# Substitutions in a minibinder against the Clostridioides difficile phage tail tape measure protein

Target sequence: MIVSGGTFKTLNVPLSEANALLGILANRGLKGSEAGNSLNSIMINLTSGAGQAGVAMKELGLSAFDSNGKFKGMANVLMELKEKTKDMTEEQRTMYLSMIGGKTQISTLQALLSGVGEEIGRAS

Starting binder, the first template: SSEERRYAFYLSPLIVVLAKVKEYGDDEDKKEFDEIAALLEAGDFDSFAKKFKKFKKKMKKKVEAAQ

A model of the two together, with the target as the first chain:
Amino acid sequence: MIVSGGTFKTLNVPLSEANALLGILANRGLKGSEAGNSLNSIMINLTSGAGQAGVAMKELGLSAFDSNGKFKGMANVLMELKEKTKDMTEEQRTMYLSMIGGKTQISTLQALLSGVGEEIGRAS
Amino acid sequence: SSEERRYAFYLSPLIVVLAKVKEYGDDEDKKEFDEIAALLEAGDFDSFAKKFKKFKKKMKKKVEAAQ
């Protein structure tokens, strides 16, 4: 997966996934520093293991790191989050997403989950 | 592992800068970003931190100049 918009050569897997997620946000009008800060906040929440985000991840049985301790990448963590919440009521899903995204990033998180699902045909 | 958490720690601010480079960076900025990212991937955290600090300042100025 090659970064669009310039002469980027090859990013490692986490950076190429981050670049794709930034593209999802750009399609929804969130660009530059604003998009980067929002994605960064969500990444911190997914990886910290602390606060409400840590509680939500634990209750969902999710980790940003695999059994070898390797970082899974943002896109993979988001797809797992989407899968774990797909059969929940809207109330339950919103509760977990607000715990992960915090008061300021729930809309960004929802946009990312919607966009990442489009790549795997999430019409069903 | 503590090394993978350290990698994720440095990756986080690199993502913020990537977003700035995509919107405001020229071709030379993008090449420099790729070089800095490669240092992080190689685990050369000392070289990464030094070059990244300077690069962050440059991109901050470009964002401010575009405002």

All structures and binding effects here are computed by a model rather than measured.

## Round 1

What does E4R+L11Q+K20R+F33R do to binding?

Prediction: Affinity is predicted to be lower, and the variant cannot be placed reliably on the target. In the template, binder Leu11 sits against target Pro14, Leu15, Met43 and Phe71, while binder Phe33 meets target Phe8. Polar replacements probably suit these greasy surfaces poorly, though no single substitution can be blamed.

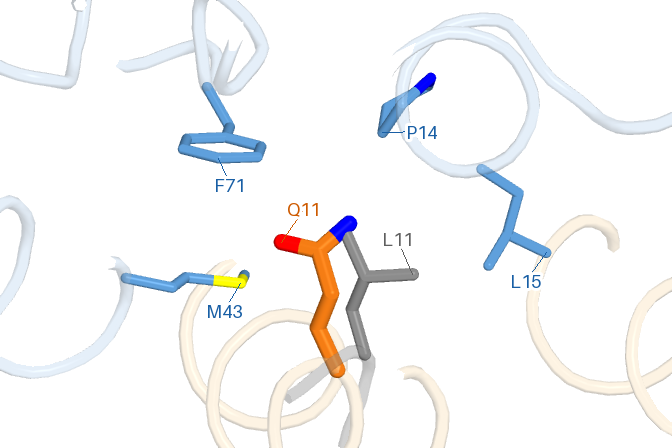
L11Q overlaid on the template pose, with the old side chain gray, the new one orange, and target Pro14, Leu15, Met43 and Phe71 blue. Throughout, dashed lines are the polar contacts of just the one model drawn; the text follows the consensus of the predictions, so the two can differ.

## Round 2

How does S1L+Y7V+V16N+F33H fare?

Prediction: The set is predicted to impair binding, and its binding mode is uncertain. Valine cannot reproduce the hydrogen bond from binder Tyr7 to target Asn12. Binder Val16 and Phe33, which rest on target Asn40 and Phe8 respectively, both become more polar and may be harder to bury.

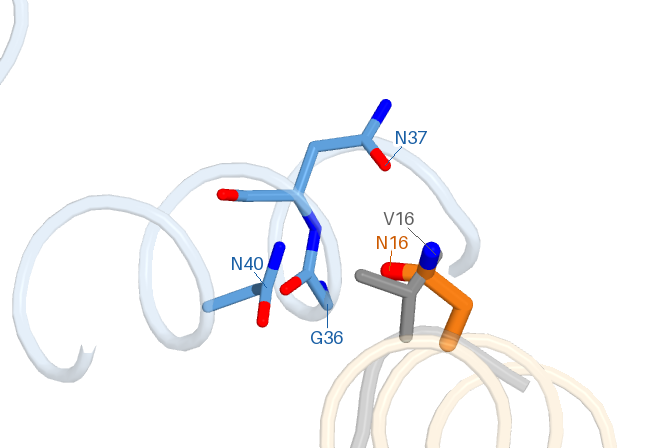
V16N beside target Gly36, Asn37 and Asn40.

## Round 3

What follows from L14I+I15R+D34N+V63A?

Prediction: These substitutions are predicted to destabilize the complex. No dependable structure emerges, but the template suggests a cause. Binder Ile15 lies among target Ala18, Leu39 and Met43, a nonpolar patch with little to offer a long, charged arginine.

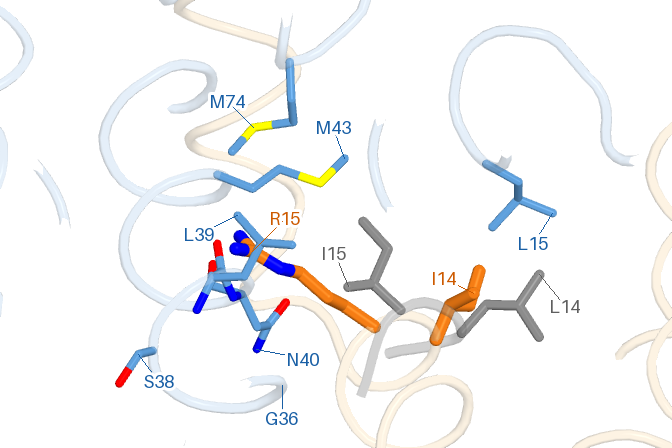
I15R+L14I overlaid on the template pose, near target Leu15, Leu39 and Met43.

## Round 4

Does V16A+A19L+D34N help or hurt?

Prediction: It is predicted to be deleterious, with no trustworthy placement of the binder. Binder Ala19 lies against target Leu22 and Gly32, where leucine may be too bulky. Trimming binder Val16 could also remove packing against target Asn40. The starting design remains the template.

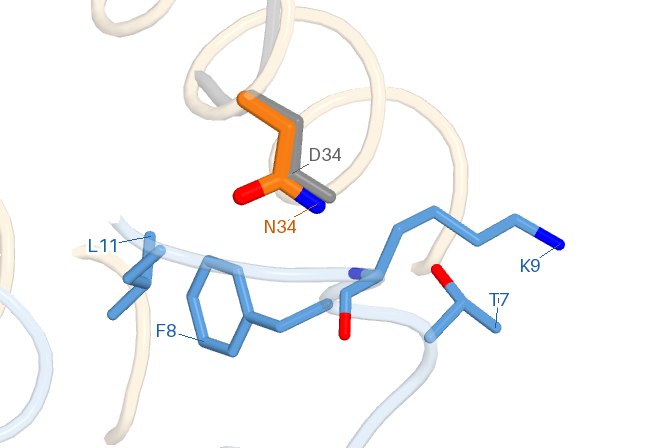
D34N overlaid on the template pose, near target Thr7, Phe8, Lys9 and Leu11.

## Round 5

What is the effect of L14M+V16P+D34N?

Prediction: Predicted affinity is much higher, and this becomes the template. Binder Met14 keeps leucine's contact with target Leu15. Binder Pro16 touches target Gly36 as well as Asn40, and neighboring binder Ile15 also reaches Gly36. Proline often strains a helix, but its compact ring may fit well against a glycine, which leaves room for close approach.

On the binder's second helix, Asn34 keeps aspartate's hydrogen bond to the target Lys9 backbone, and trades contact with target Phe8 for packing and a hydrogen bond at Thr10. D34N also appears in two losing variants, so it guarantees nothing, and the credit belongs to the set.

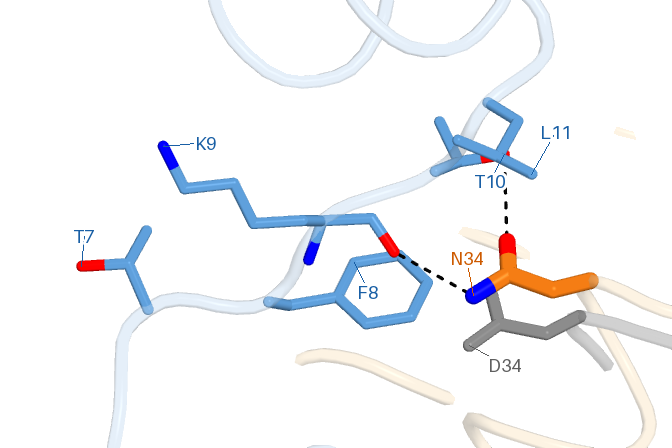
D34N beside target Phe8, Lys9 and Thr10.

## Round 6

How does the new template respond to R5F+A19Y+E41K?

Prediction: Binding is predicted to be severely impaired, and the pose is unresolved. Phenylalanine cannot supply the side-chain hydrogen bond from binder Arg5 to the target Thr47 backbone. Binder Glu41, which bonds to target Asn12, has its charge reversed, and tyrosine at binder position 19 may crowd target Leu22.

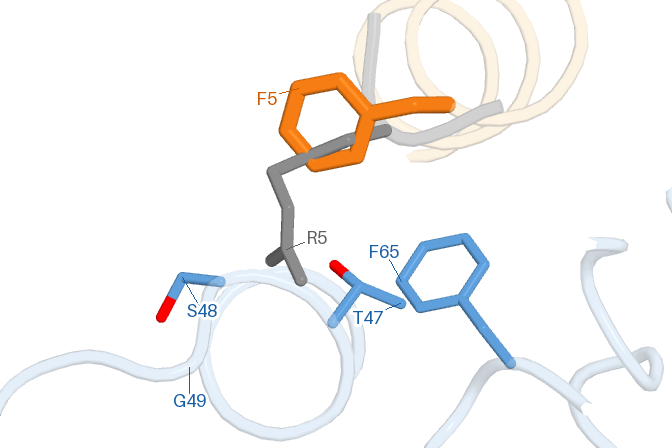
R5F beside target Thr47, Ser48, Gly49 and Phe65.

## Round 7

What happens with S12V+A19L+K22A?

Prediction: The trio is predicted to destabilize the complex greatly, leaving no reliable structure. Binder Lys22 lies along target Phe8 and hydrogen-bonds to target Asn19, roles that alanine is too short and nonpolar to fill. Valine removes the binder Ser12 hydroxyl that bonds to target Asn40, and added bulk at binder position 19 is again a suspect.

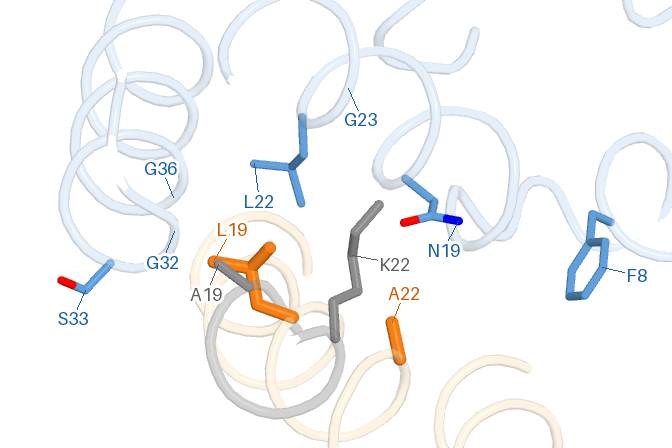
A19L+K22A near target Phe8, Asn19, Leu22 and Gly32.

## Round 8

How does R5Y+A19V+K20T compare with the template?

Prediction: Its predicted affinity is lower. Binder Tyr5 still contacts target Phe65 but lacks arginine's bond to the Thr47 backbone. Binder Val19 touches target Gly32 in addition to Leu22, yet binder Leu18 loses Leu22 and binder Lys22 loses part of its hold on target Asn19. Even modest bulk here may push neighbors away from the target.

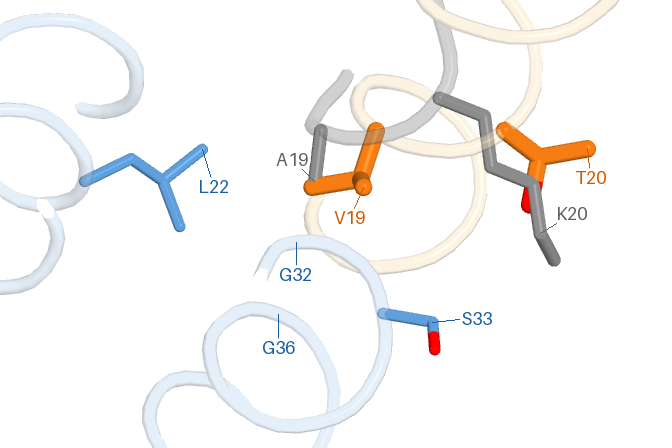
A19V+K20T beside target Leu22, Gly32, Ser33 and Gly36.

## Round 9

What does R5I+K20N+N34Q change?

Prediction: It is predicted to be strongly deleterious. Binder Asn20 forms hydrogen bonds with target Ser33, which lysine only grazes. However, binder Ile5 gives up target Thr47 and Phe65, and binder Gln34 gives up target Lys9 and Thr10. The binder shifts, and its Glu4 loses a bond to the target Phe71 backbone. Glutamine has the same amide as asparagine, so length may matter at position 34.

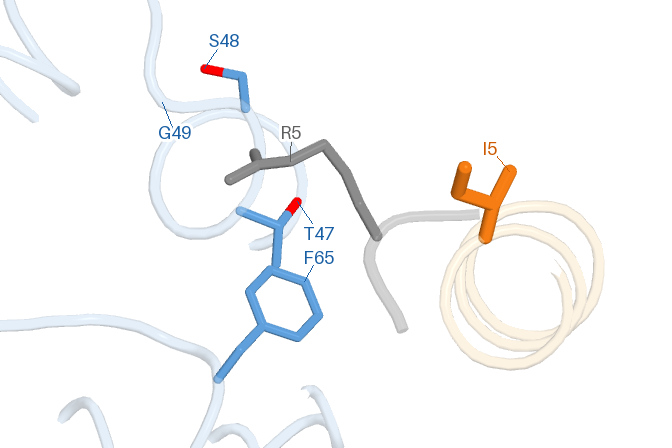
R5I near target Thr47 and Phe65.

## Round 10

Where does P16I+A19Y+A37E lead?

Prediction: Predicted affinity is far lower, and the model settles on no clear arrangement. Larger side chains replace binder Pro16, against target Gly36 and Asn40, and binder Ala19, against target Leu22, so crowding is plausible. Binder Glu37 may also bring a charge near target Leu15.

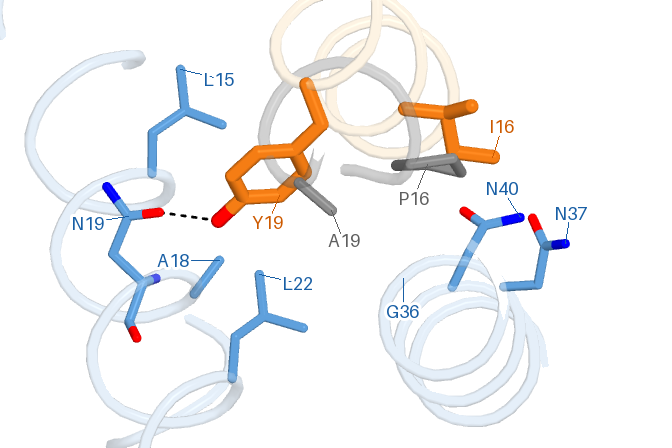
A19Y+P16I near target Leu22, Gly36 and Asn40.

## Round 11

What comes of Y7M+L18Q+E41L?

Prediction: The combination is predicted to impair binding sharply, and its contacts cannot be assigned with confidence. Binder Tyr7 and Glu41 both hydrogen-bond to target Asn12, and both become nonpolar. Conversely, binder Leu18 turns polar amid target Phe8, Ala18, Asn19 and Leu22. Either mismatch could contribute.

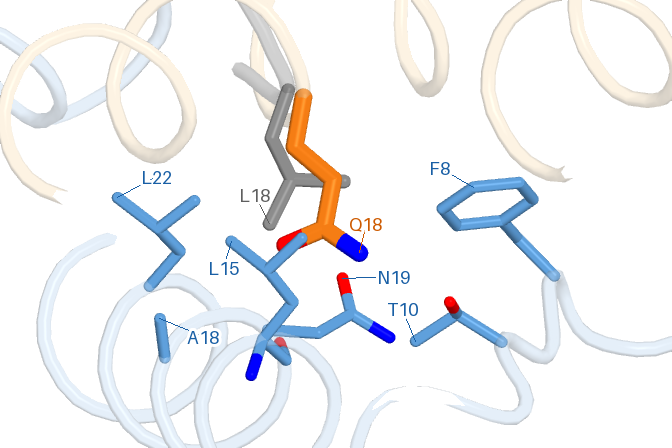
L18Q overlaid on the template pose, among target Phe8, Ala18, Asn19 and Leu22.

## Round 12

How does Y7G+L11V+A19L affect the complex?

Prediction: A large destabilization is predicted, with no credible pose. Valine may be too short to span target Pro14, Leu15, Met43 and Phe71 as binder Leu11 does. Glycine removes the binder's Tyr7 side chain and tends to loosen helices, while leucine at binder position 19 may again be oversized.

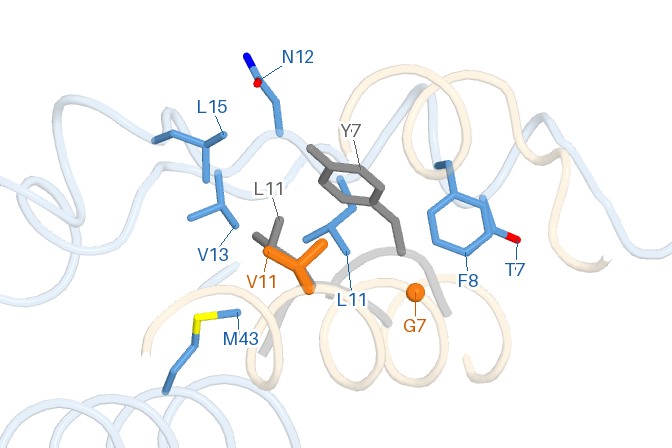
L11V+Y7G near target Asn12, Leu15 and Met43.

## Round 13

What does K30E do alone?

Prediction: This substitution is predicted to be deleterious. Binder Glu30 keeps lysine's contact with target Phe8 and adds a hydrogen bond to its backbone, while binder Lys22 loses one to the target Asn19 backbone. That exchange does not clearly explain the decline.

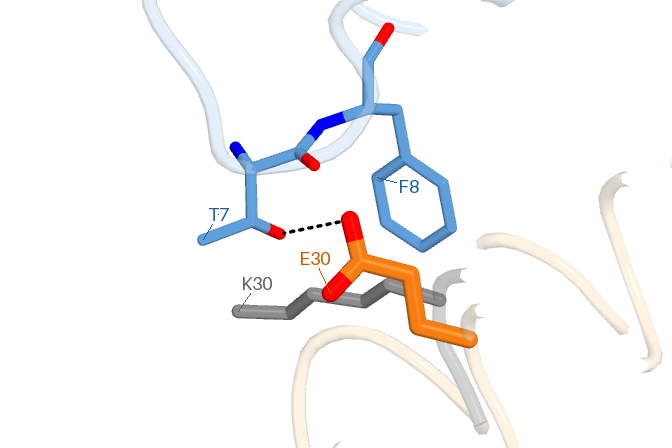
K30E beside target Thr7 and Phe8.

## Round 14

Is M14L+D27E+E41R a gain or a loss?

Prediction: Much lower affinity is predicted. Binder Leu14 still meets target Leu15, and binder Glu27 loses only glancing contacts. Binder Arg41 rests on target Leu11 and Asn12 without glutamate's hydrogen bond. The binder also moves, breaking bonds from its Glu4, Arg5 and Tyr7 to target Phe71, Thr47 and Asn12 respectively. The longer arginine may drive this shift, but it is not tested alone.

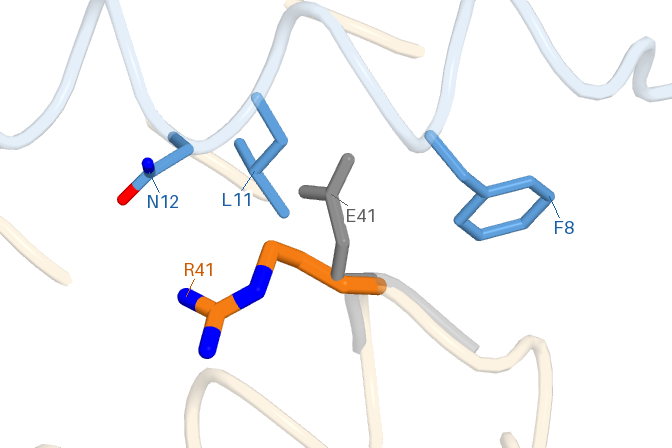
E41R near target Phe8, Leu11 and Asn12, with the old binder laid onto the new pose.

## Round 15

What does S12A do by itself?

Prediction: It is predicted to improve binding and joins the template. Binder Ser12 hydrogen-bonds to target Asn40 and touches Met43, whereas alanine gives up the bond and nestles against target Asn40, Met43 and Ile44. Binder Phe9, Ile15 and Pro16 gain contacts with target Ile44, Leu22 and Asn37 respectively, although Ile15 loses Met43. Burying a hydroxyl means stripping away its water, so a methyl group may suit this partly greasy site better.

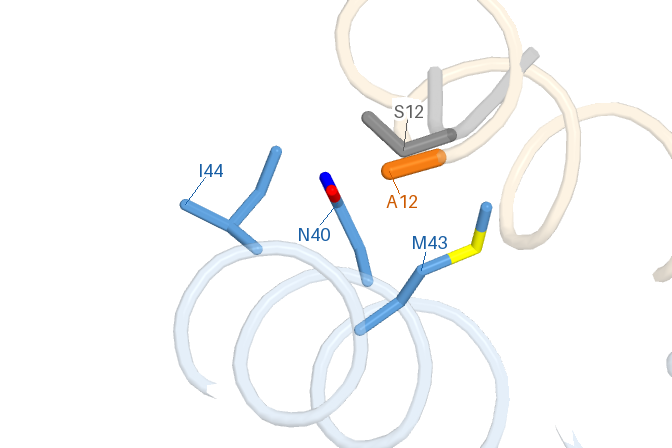
S12A beside target Asn40, Met43 and Ile44.

## Round 16

How does L18F fare?

Prediction: Phenylalanine is predicted to destabilize the complex. It keeps binder Leu18's contacts with target Asn19 and Leu22 but loses Phe8. Binder Met14, Ala19 and Lys22 also lose packing against target Leu15, Gly32 and Asn19 respectively. The rigid ring probably fits less well, despite being hydrophobic.

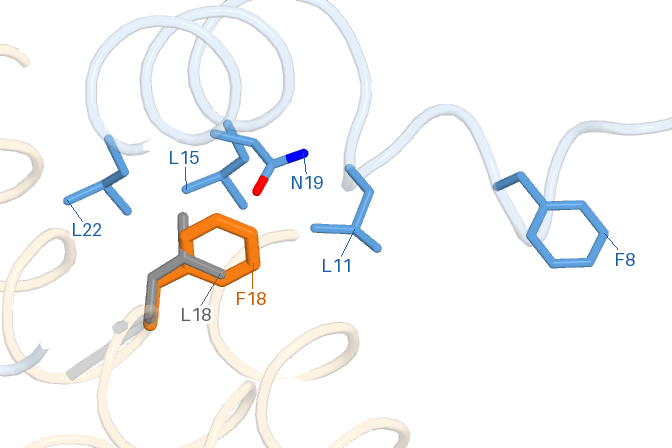
L18F among target Phe8, Leu15, Asn19 and Leu22.

## Round 17

What is the effect of P13N+K30E+G43K+E64A?

Prediction: The set is predicted to be beneficial and is carried forward. Binder Asn13 hydrogen-bonds to target Asn40, which proline only brushes. Binder Glu30 keeps target Phe8 but loses Thr7, and binder positions 43 and 64 have no lasting target contact before or after. Binder Leu11 and Ile15 gain target Met74, while binder Leu11 and Ala12 lose target Met43 and binder Tyr7 loses its bond to target Asn12.

P13N is a plausible contributor, since it gives Asn40 a polar partner again. It is not isolated, however, and K30E, unfavorable alone on an earlier template, may simply be a passenger.

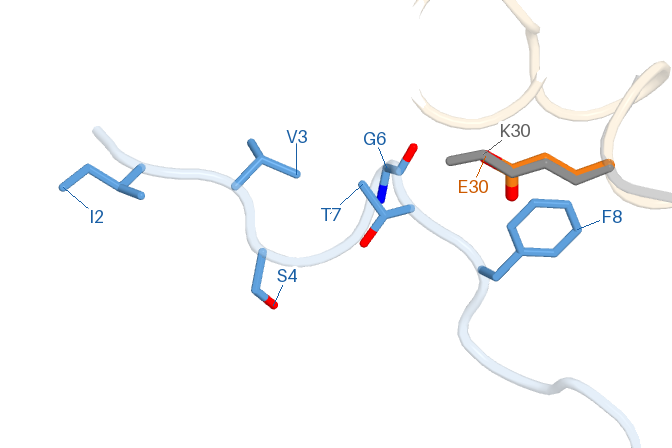
K30E near target Gly6, Thr7 and Phe8.

## The best design

The round 17 design is the best overall, with far higher predicted affinity than the start. It carries S12A+P13N+L14M+V16P+K30E+D34N+G43K+E64A.

Final sequence: SSEERRYAFYLANMIPVLAKVKEYGDDEDEKEFNEIAALLEAKDFDSFAKKFKKFKKKMKKKVAAAQ

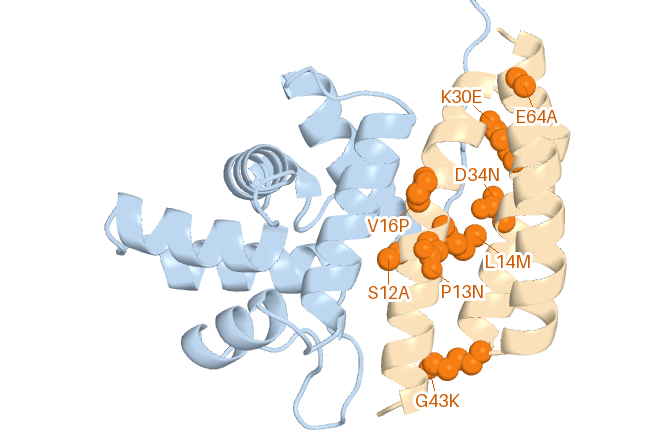
The final complex, with the target pale blue, the binder pale orange and the substituted side chains as orange spheres.

## What this target wants

The predictions favor a hydrophobic stripe along the binder's first helix. Binder Leu11, Met14, Ile15 and Leu18 together cover target Phe8, Leu15, Leu22, Leu39, Phe71 and Met74. Compact residues are preferred beside that stripe: binder Ala12 by target Ile44, binder Pro16 over target Gly36, and alanine at binder position 19. On the second helix, binder Phe33 adds further cover for target Phe8.

Around this core, the favored designs place polar side chains with suitable reach. Binder Glu4, Arg5 and Asn34 bond to the backbone of target loops at Phe71, Thr47 and Thr10 respectively, while binder Asn13 and Lys22 pair with target Asn40 and Asn19.

The predictions disfavor polar or charged residues at binder positions 11, 15, 18 and 33, phenylalanine at 18, larger residues at 19, and replacing Arg5, Lys22 or Glu41. Of these warnings, only the one against L18F rests on a single substitution; the rest are inferred from combinations.